User: The target is an actinomycete branched-chain amino acid transport system ATP-binding protein, or possibly one domain of it. How does this minibinder sit on it?

Target: MLEIDSVDTYYGSSQILHGTSLSVGEGEVVGLLGRNGMGKSTLVHTVAGLLKPRRGQVTFRGRRISSLAAERISRLGMSLVPQGHRIFPSLTVRENFRIASRRVGDRDWTADEVLEYFPALRERWSVPAGKLSGGQQQMLAMGRAMVCNGKLMLLDEPTEGLDPQTVGRMGEAIDELRRRGTSALLVEQKVGFTLERVDRALILSRGQVIYETDRPQLLRADTQTLRRLIGVSSAHEADGSRAIADENESPVG

Starting binder: MKKFKFEELTLIFARAKAEGLTVEEASKKNGVSKEDVKKFKKEVKKKLKQEDLKDIQLFIFIFFYLN

Predicted structure:
Amino acid sequence: MLEIDSVDTYYGSSQILHGTSLSVGEGEVVGLLGRNGMGKSTLVHTVAGLLKPRRGQVTFRGRRISSLAAERISRLGMSLVPQGHRIFPSLTVRENFRIASRRVGDRDWTADEVLEYFPALRERWSVPAGKLSGGQQQMLAMGRAMVCNGKLMLLDEPTEGLDPQTVGRMGEAIDELRRRGTSALLVEQKVGFTLERVDRALILSRGQVIYETDRPQLLRADTQTLRRLIGVSSAHEADGSRAIADENESPVG
Amino acid sequence: MKKFKFEELTLIFARAKAEGLTVEEASKKNGVSKEDVKKFKKEVKKKLKQEDLKDIQLFIFIFFYLN
């Protein structure tokens, strides 16, 4: 489905990805964990075609996409849930679904099916998106991405800044995508949330994948490994609003 | 001739796509010239190259609508 092979990506003059490699299989949900500033968003932007890698290759559905523009990559079946509640405020909920809707095959998501996971959007169908709460705007961004019916969904910290009820709604939607066999790359700081719902988990640190497991539930219980690699004592602590301190950048004072 | 800001054209054509109108129908309804459409297409393409674009999905949808 997706292959990232030894990718070097810069943001401005700073190299952020350093020979980064990972893959997402067909029907596989892969979690990418890491602290802020470790390259997670740069990886998503590289795959989505917003940034061009200086070295390495990105292959999607058997095609090299590393030099393609973002609109071309989207046409190949990649959809994006961007970081934050990034929606166009003057369009209504209905208009957001209507502009995004695609008929791809026999098992397409419909707006009605998506609204079962996000009933607040049904109640606000004709309301401009700018009048929604931040949580409702993120539900809209997620629902809009679902009705694109892409082959791979990129989720860039979809739960950032959301209340627990909204995080729960997002999790239920992701769980249904997984049950339907949708391929996904879930990029998150919330360790427990991510490990609970992925098939494989990766940890990104300073532009490199430093850990991989196909048994995410075992990692979720492994407080020692989580502390060593991410800097948290448990998956439960990583799911809060608490900032994760970088031990290498925290001098003894 | 009315001058259109980028944001105004974005809204006009996003709503037109949502309503199932063609680019020609939406242009006629809103007084948008063929020259304005050509300029807007170039501006949308430039937007899609921005690294911090807030709603990349909207501009992808509009780009394909405009051809």

Reply: Mainly through its first and fourth helices. Helix 1 lies along target F88, S90, L91 and I99, with binder R15 forming a salt bridge to target E95. Helix 4 covers a largely hydrophobic surface including target L50, I99 and A100, and reaches E71 and R75. Just before that helix, binder D55 pairs with target R144. All structures and binding effects here are computational predictions, not measurements.

User: With this design as the reference, what does A18Y+F63L do?

Reply: Predicted binding is much weaker, and the variant has no reliable pose. Binder A18 sits against target E95, its backbone hydrogen-bonded to R98, while F63 touches target E71. Tyrosine may be too large for position 18, but the two mutations are not separated.

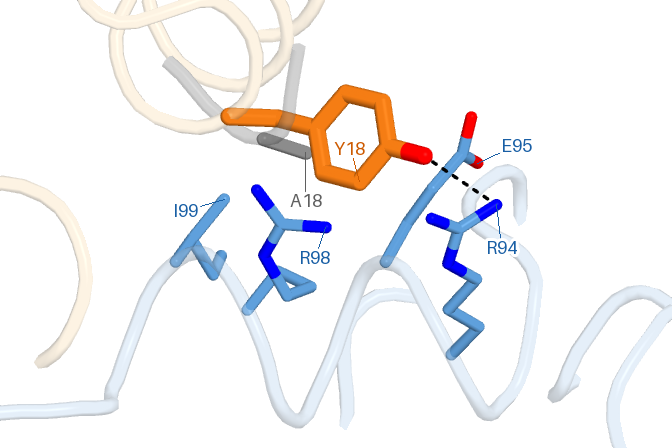
A18Y near target E95, R98 and I99, with the old side chain gray, the new one orange and target residues blue. Only one of the repeated predictions is pictured each time, with dashes for its possible hydrogen bonds; the description keeps to bonds found in a majority of the models.

User: And L11A+K54S?

Reply: It is predicted to be neutral, so the reference stays. Binder A11 keeps leucine's contact with target F88 but loses S90. Position 54 only grazes target R86 either way, while binder D55 gains a backbone hydrogen bond to it. Neither long side chain looks essential.

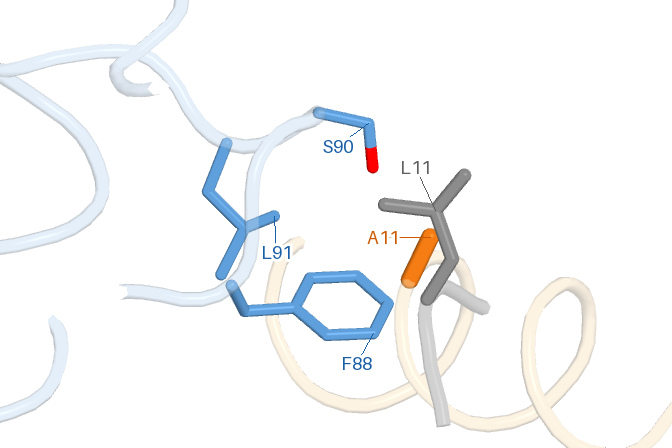
L11A beside target F88, S90 and L91.

User: What about L11F+I60T?

Reply: This variant scores far below the reference. Binder F11 adds target L91 to its contacts, but R15 loses its hydrogen bond to the target's S90 backbone. The smaller, polar T60 keeps target E71 and loses S74. Crowding at 11 or poorer packing at 60 could be responsible.

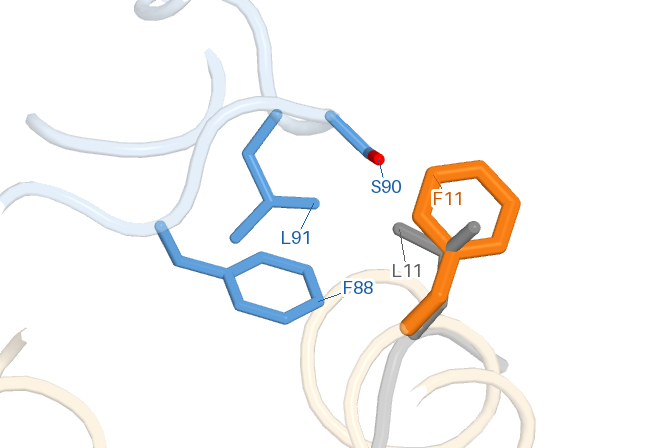
L11F beside target F88, S90 and L91.

User: R15K+A18Q+K54Y?

Reply: The predicted effect is strongly negative, with no dependable pose to inspect. Lysine keeps the charge that binder R15 offers target E95, but has fewer hydrogen-bond donors, and glutamine again enlarges position 18. Either might disturb helix 1, and K54Y cannot be excluded.

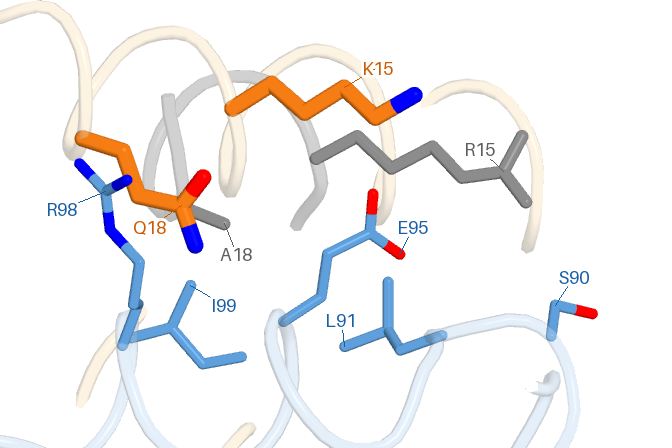
A18Q and R15K near target S90, E95 and R98.

User: How does K49V+D52W fare?

Reply: It is predicted to weaken binding. Binder position 49 has no stable target contact before or after. D52 only brushes target R86, whereas W52 lies against target Y11 and L51. The contacts do not explain the decline.

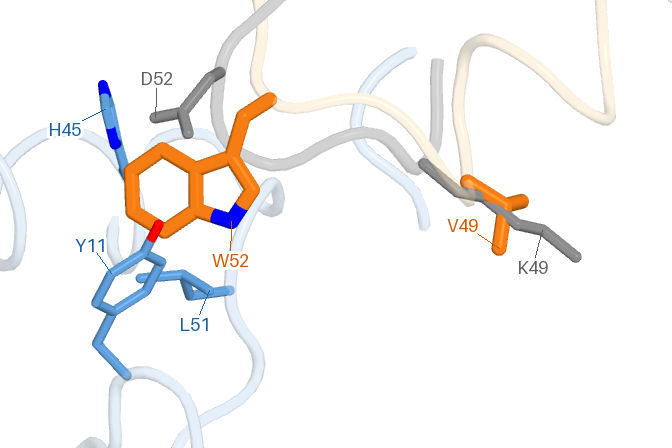
D52W and K49V, with target Y11, H45 and L51.

User: L48T+Q50K+E51D?

Reply: This is predicted to be strongly deleterious. Binder T48 almost loses leucine's contact with target E71, and the shorter D51 no longer reaches target L51. Binder position 50 stays off the interface. The pose shifts, perhaps because two supports shorten at once.

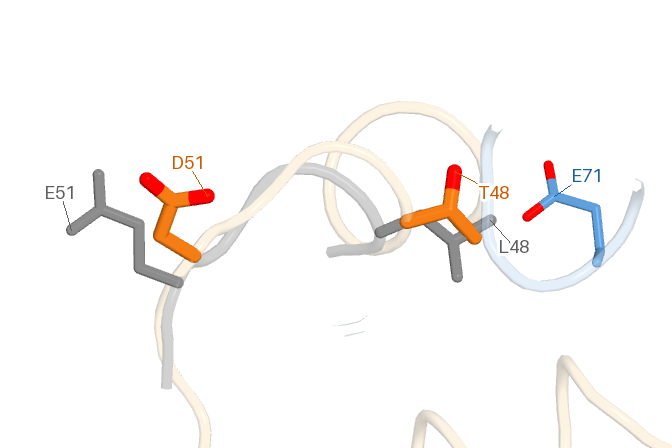
E51D and L48T with target E71, the old binder laid onto the new pose.

User: K54P+F61H?

Reply: It scores above the reference and replaces it. Binder H61 keeps phenylalanine's contacts with target I99 and A100 but gives up R144 and C148. Binder L58 now reaches target I99, while K17 loses its hydrogen bond to that residue's backbone. P54, like the lysine, only skims target R86. Proline may stiffen the loop, or the smaller ring may let helix 4 settle, but neither is tested alone.

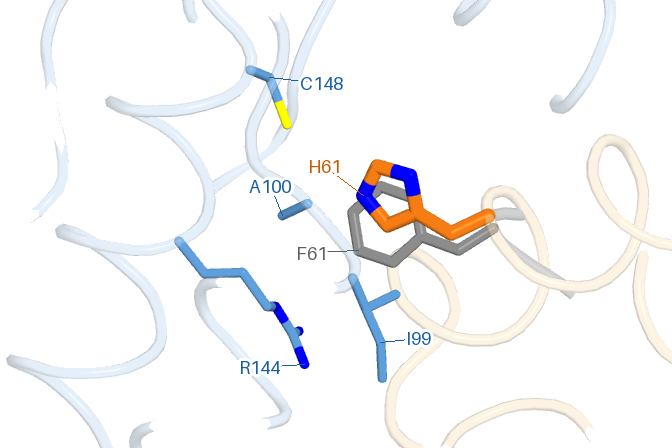
F61H among target I99, A100, R144 and C148.

User: What does E7I+E51Y do on that background?

Reply: Predicted binding is about unchanged, and neither mutation is kept. Binder I7 largely loses glutamate's contact with target F88. Binder Y51 trades contacts with target Y11 and L51 for a hydrogen bond to H45. Gains and losses may cancel.

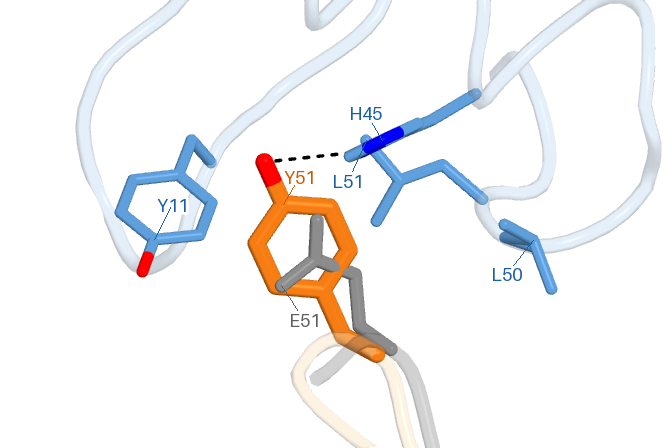
E51Y near target Y11, H45 and L51.

User: And R15V+H61F+F64N?

Reply: The predicted effect is negative. Binder V15 cannot make arginine's salt bridge to target E95 or its hydrogen bond to S90. F61 regains target R144 and C148, and N64 adds hydrogen bonds to target R75 and the E71 backbone. Binder L11 and I60 also lose target L91 and S74, respectively. The missing salt bridge is a plausible cause, though the reversion at 61 may contribute.

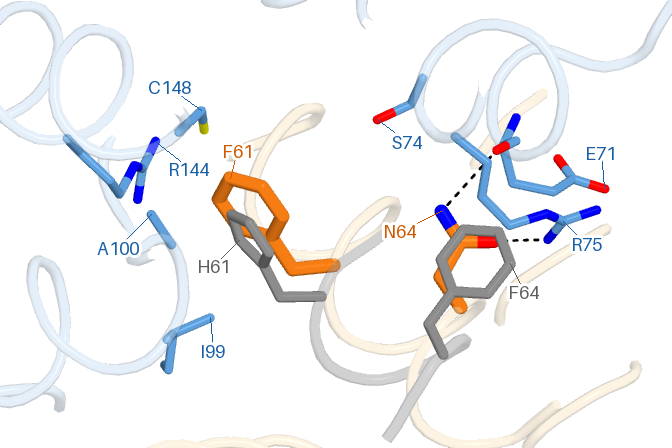
H61F and F64N, with target E71, R75, I99 and R144.

User: R15Q+D55N+L58G?

Reply: Predicted binding is far weaker, and no convincing pose emerges. The binder loses the charges that pair with target E95 and R144, plus the leucine covering target F88, L91 and I99. Glycine may also destabilize helix 4. Any of these could matter.

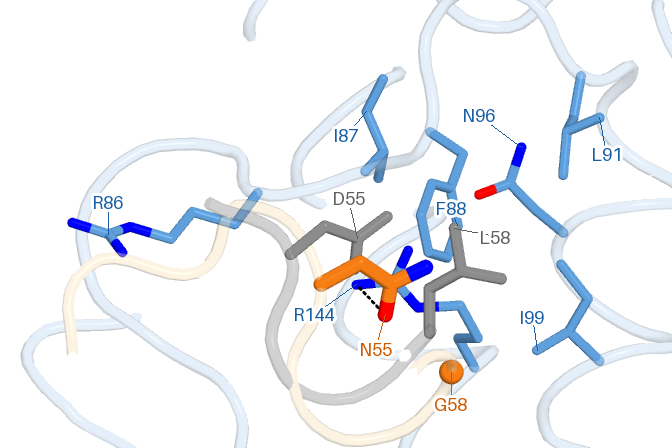
D55N and L58G near target F88, L91, I99 and R144.

User: What about E51Q+F63L?

Reply: The pair is predicted to strengthen binding and becomes the reference. Binder Q51 leaves target Y11 and L51 to hydrogen-bond with H45, and L63 maintains the contact with target E71. Binder Q57 gains target P82 and a hydrogen bond to the L80 backbone, and R15 reaches target L91, while L48 and I60 lose target E71 and S74, respectively.

Y51 also bonded to target H45 without a net gain, so that bond may not be the whole explanation. F63L being tolerated here points toward A18Y as the earlier problem, although the background differs.

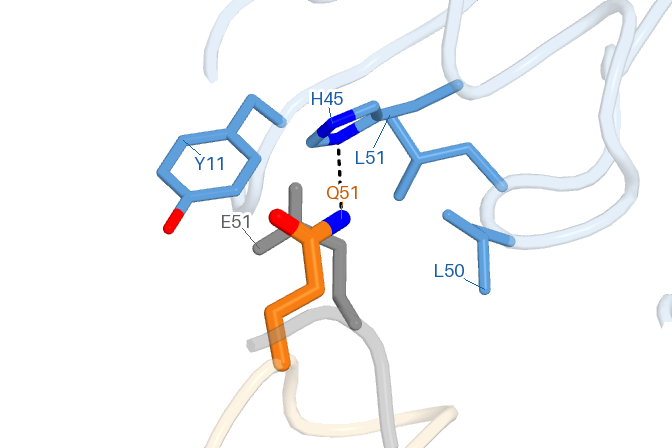
E51Q near target Y11, H45 and L51.

User: F59V+I60M?

Reply: It scores below the reference. Binder V59 loses the aromatic contact with target F88, and M60 keeps target A70 but loses E71. Both variants replacing I60 have now fallen behind, suggesting that isoleucine's shape suits the site, though each carries another mutation.

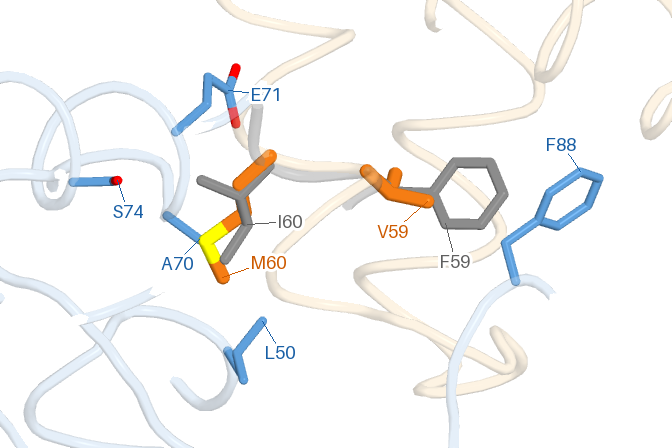
I60M and F59V, with target A70, E71 and F88.

User: A14G+A16G+F59Y?

Reply: This is predicted to be beneficial, making it the new reference. Binder G14 only brushes target L91, which alanine rested against, and I99. Position 16 stays off the interface, and Y59 scarcely reaches target F88. Binder R15 loses target L91 and its hydrogen bond to S90. These thinner contacts do not explain the gain, and glycine usually destabilizes helices.

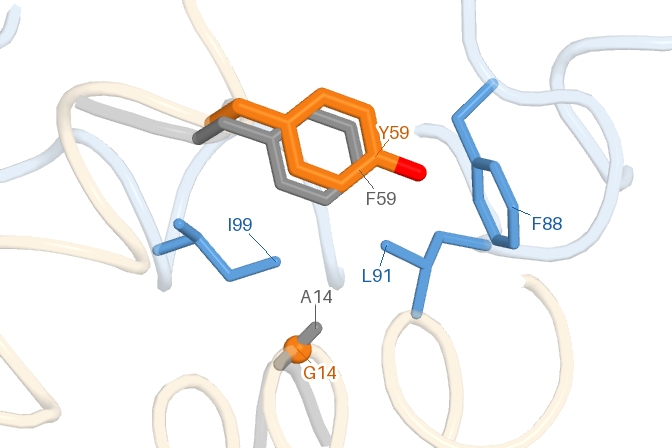
A14G and F59Y near target F88, L91 and I99.

User: D55W+Q57W?

Reply: Predicted binding is weaker. Binder W55 lies against target I87, F88 and P89, with a backbone bond to I87 instead of F88, but loses the salt bridge to R144. W57 touches target I99, A100 and R144, giving up glutamine's hydrogen bonds to R144 and the L80 and A141 backbones. Binder H61 also loses target A100. Bulk appears a poor substitute for this polar network, even though binder R15 regains its bond to target S90.

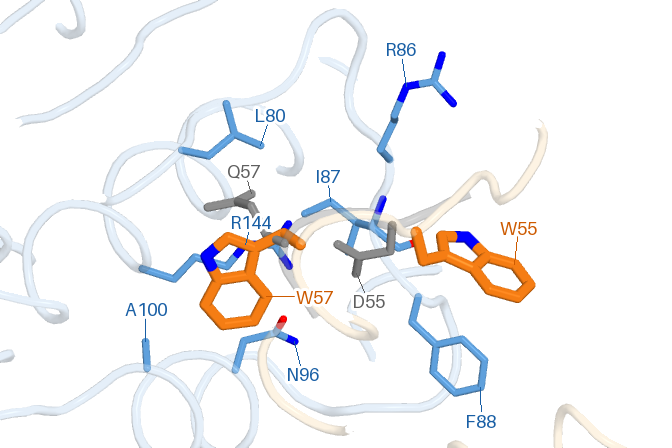
Q57W and D55W near target L80, F88 and R144.

User: L11V+A18P+I56V?

Reply: It scores far below the reference, without a trustworthy pose. The valines shorten binder side chains that meet target F88, S90 and L91 from position 11, and target L50 from 56. Proline probably distorts helix 1 where its backbone bonds to target R98. Alanine was tolerated at 11, making A18P the likelier suspect.

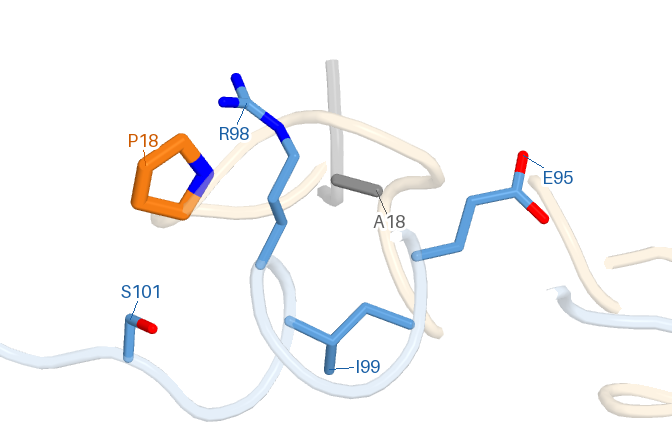
A18P near target E95 and R98, with the variant laid onto the earlier design's pose.

User: Which design is best overall?

Reply: The one carrying A14G+A16G+E51Q+K54P+F59Y+F61H+F63L. It scores far above the start, with a confidently predicted interface.

Final binder: MKKFKFEELTLIFGRGKAEGLTVEEASKKNGVSKEDVKKFKKEVKKKLKQQDLPDIQLYIHILFYLN

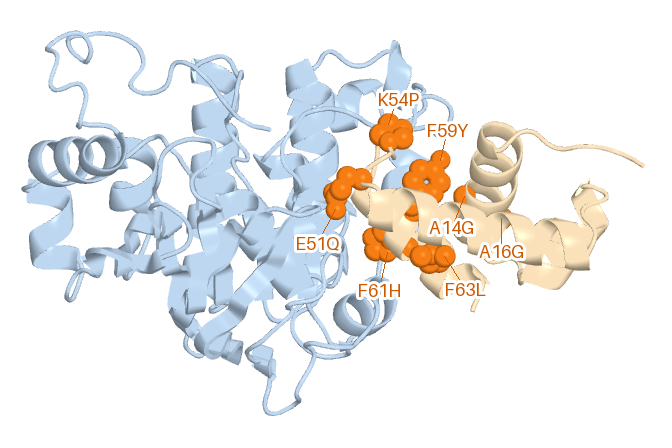
The final complex, with the target pale blue, the binder pale orange and side chains that differ from the start as orange spheres.

User: So what does this target want from a binder?

Reply: The predictions favor hydrophobic packing held in place by a few polar anchors, though every variant combines mutations, so single-position preferences are inferences.

The anchors are a positive R15 facing target E95, a negative D55 facing target R144, and Q57 hydrogen-bonding to target R144 and nearby backbone. Binder L58 covers target F88, L91 and I99, helped by L11, which can be smaller. Binder I56 meets target L50, I60 meets target A70 and E71, and F64 rests against target R75.

The favored combinations also place proline at binder position 54, histidine at 61 against target I99 and A100, glutamine at 51 toward target H45, and leucine at 63 beside target E71.

Avoid bulk or proline at binder position 18, removing the charges at 15 and 55, replacing I60, or shortening 48 and 51 together. Added aromatic contacts do not by themselves improve predicted binding, especially where they displace polar anchors.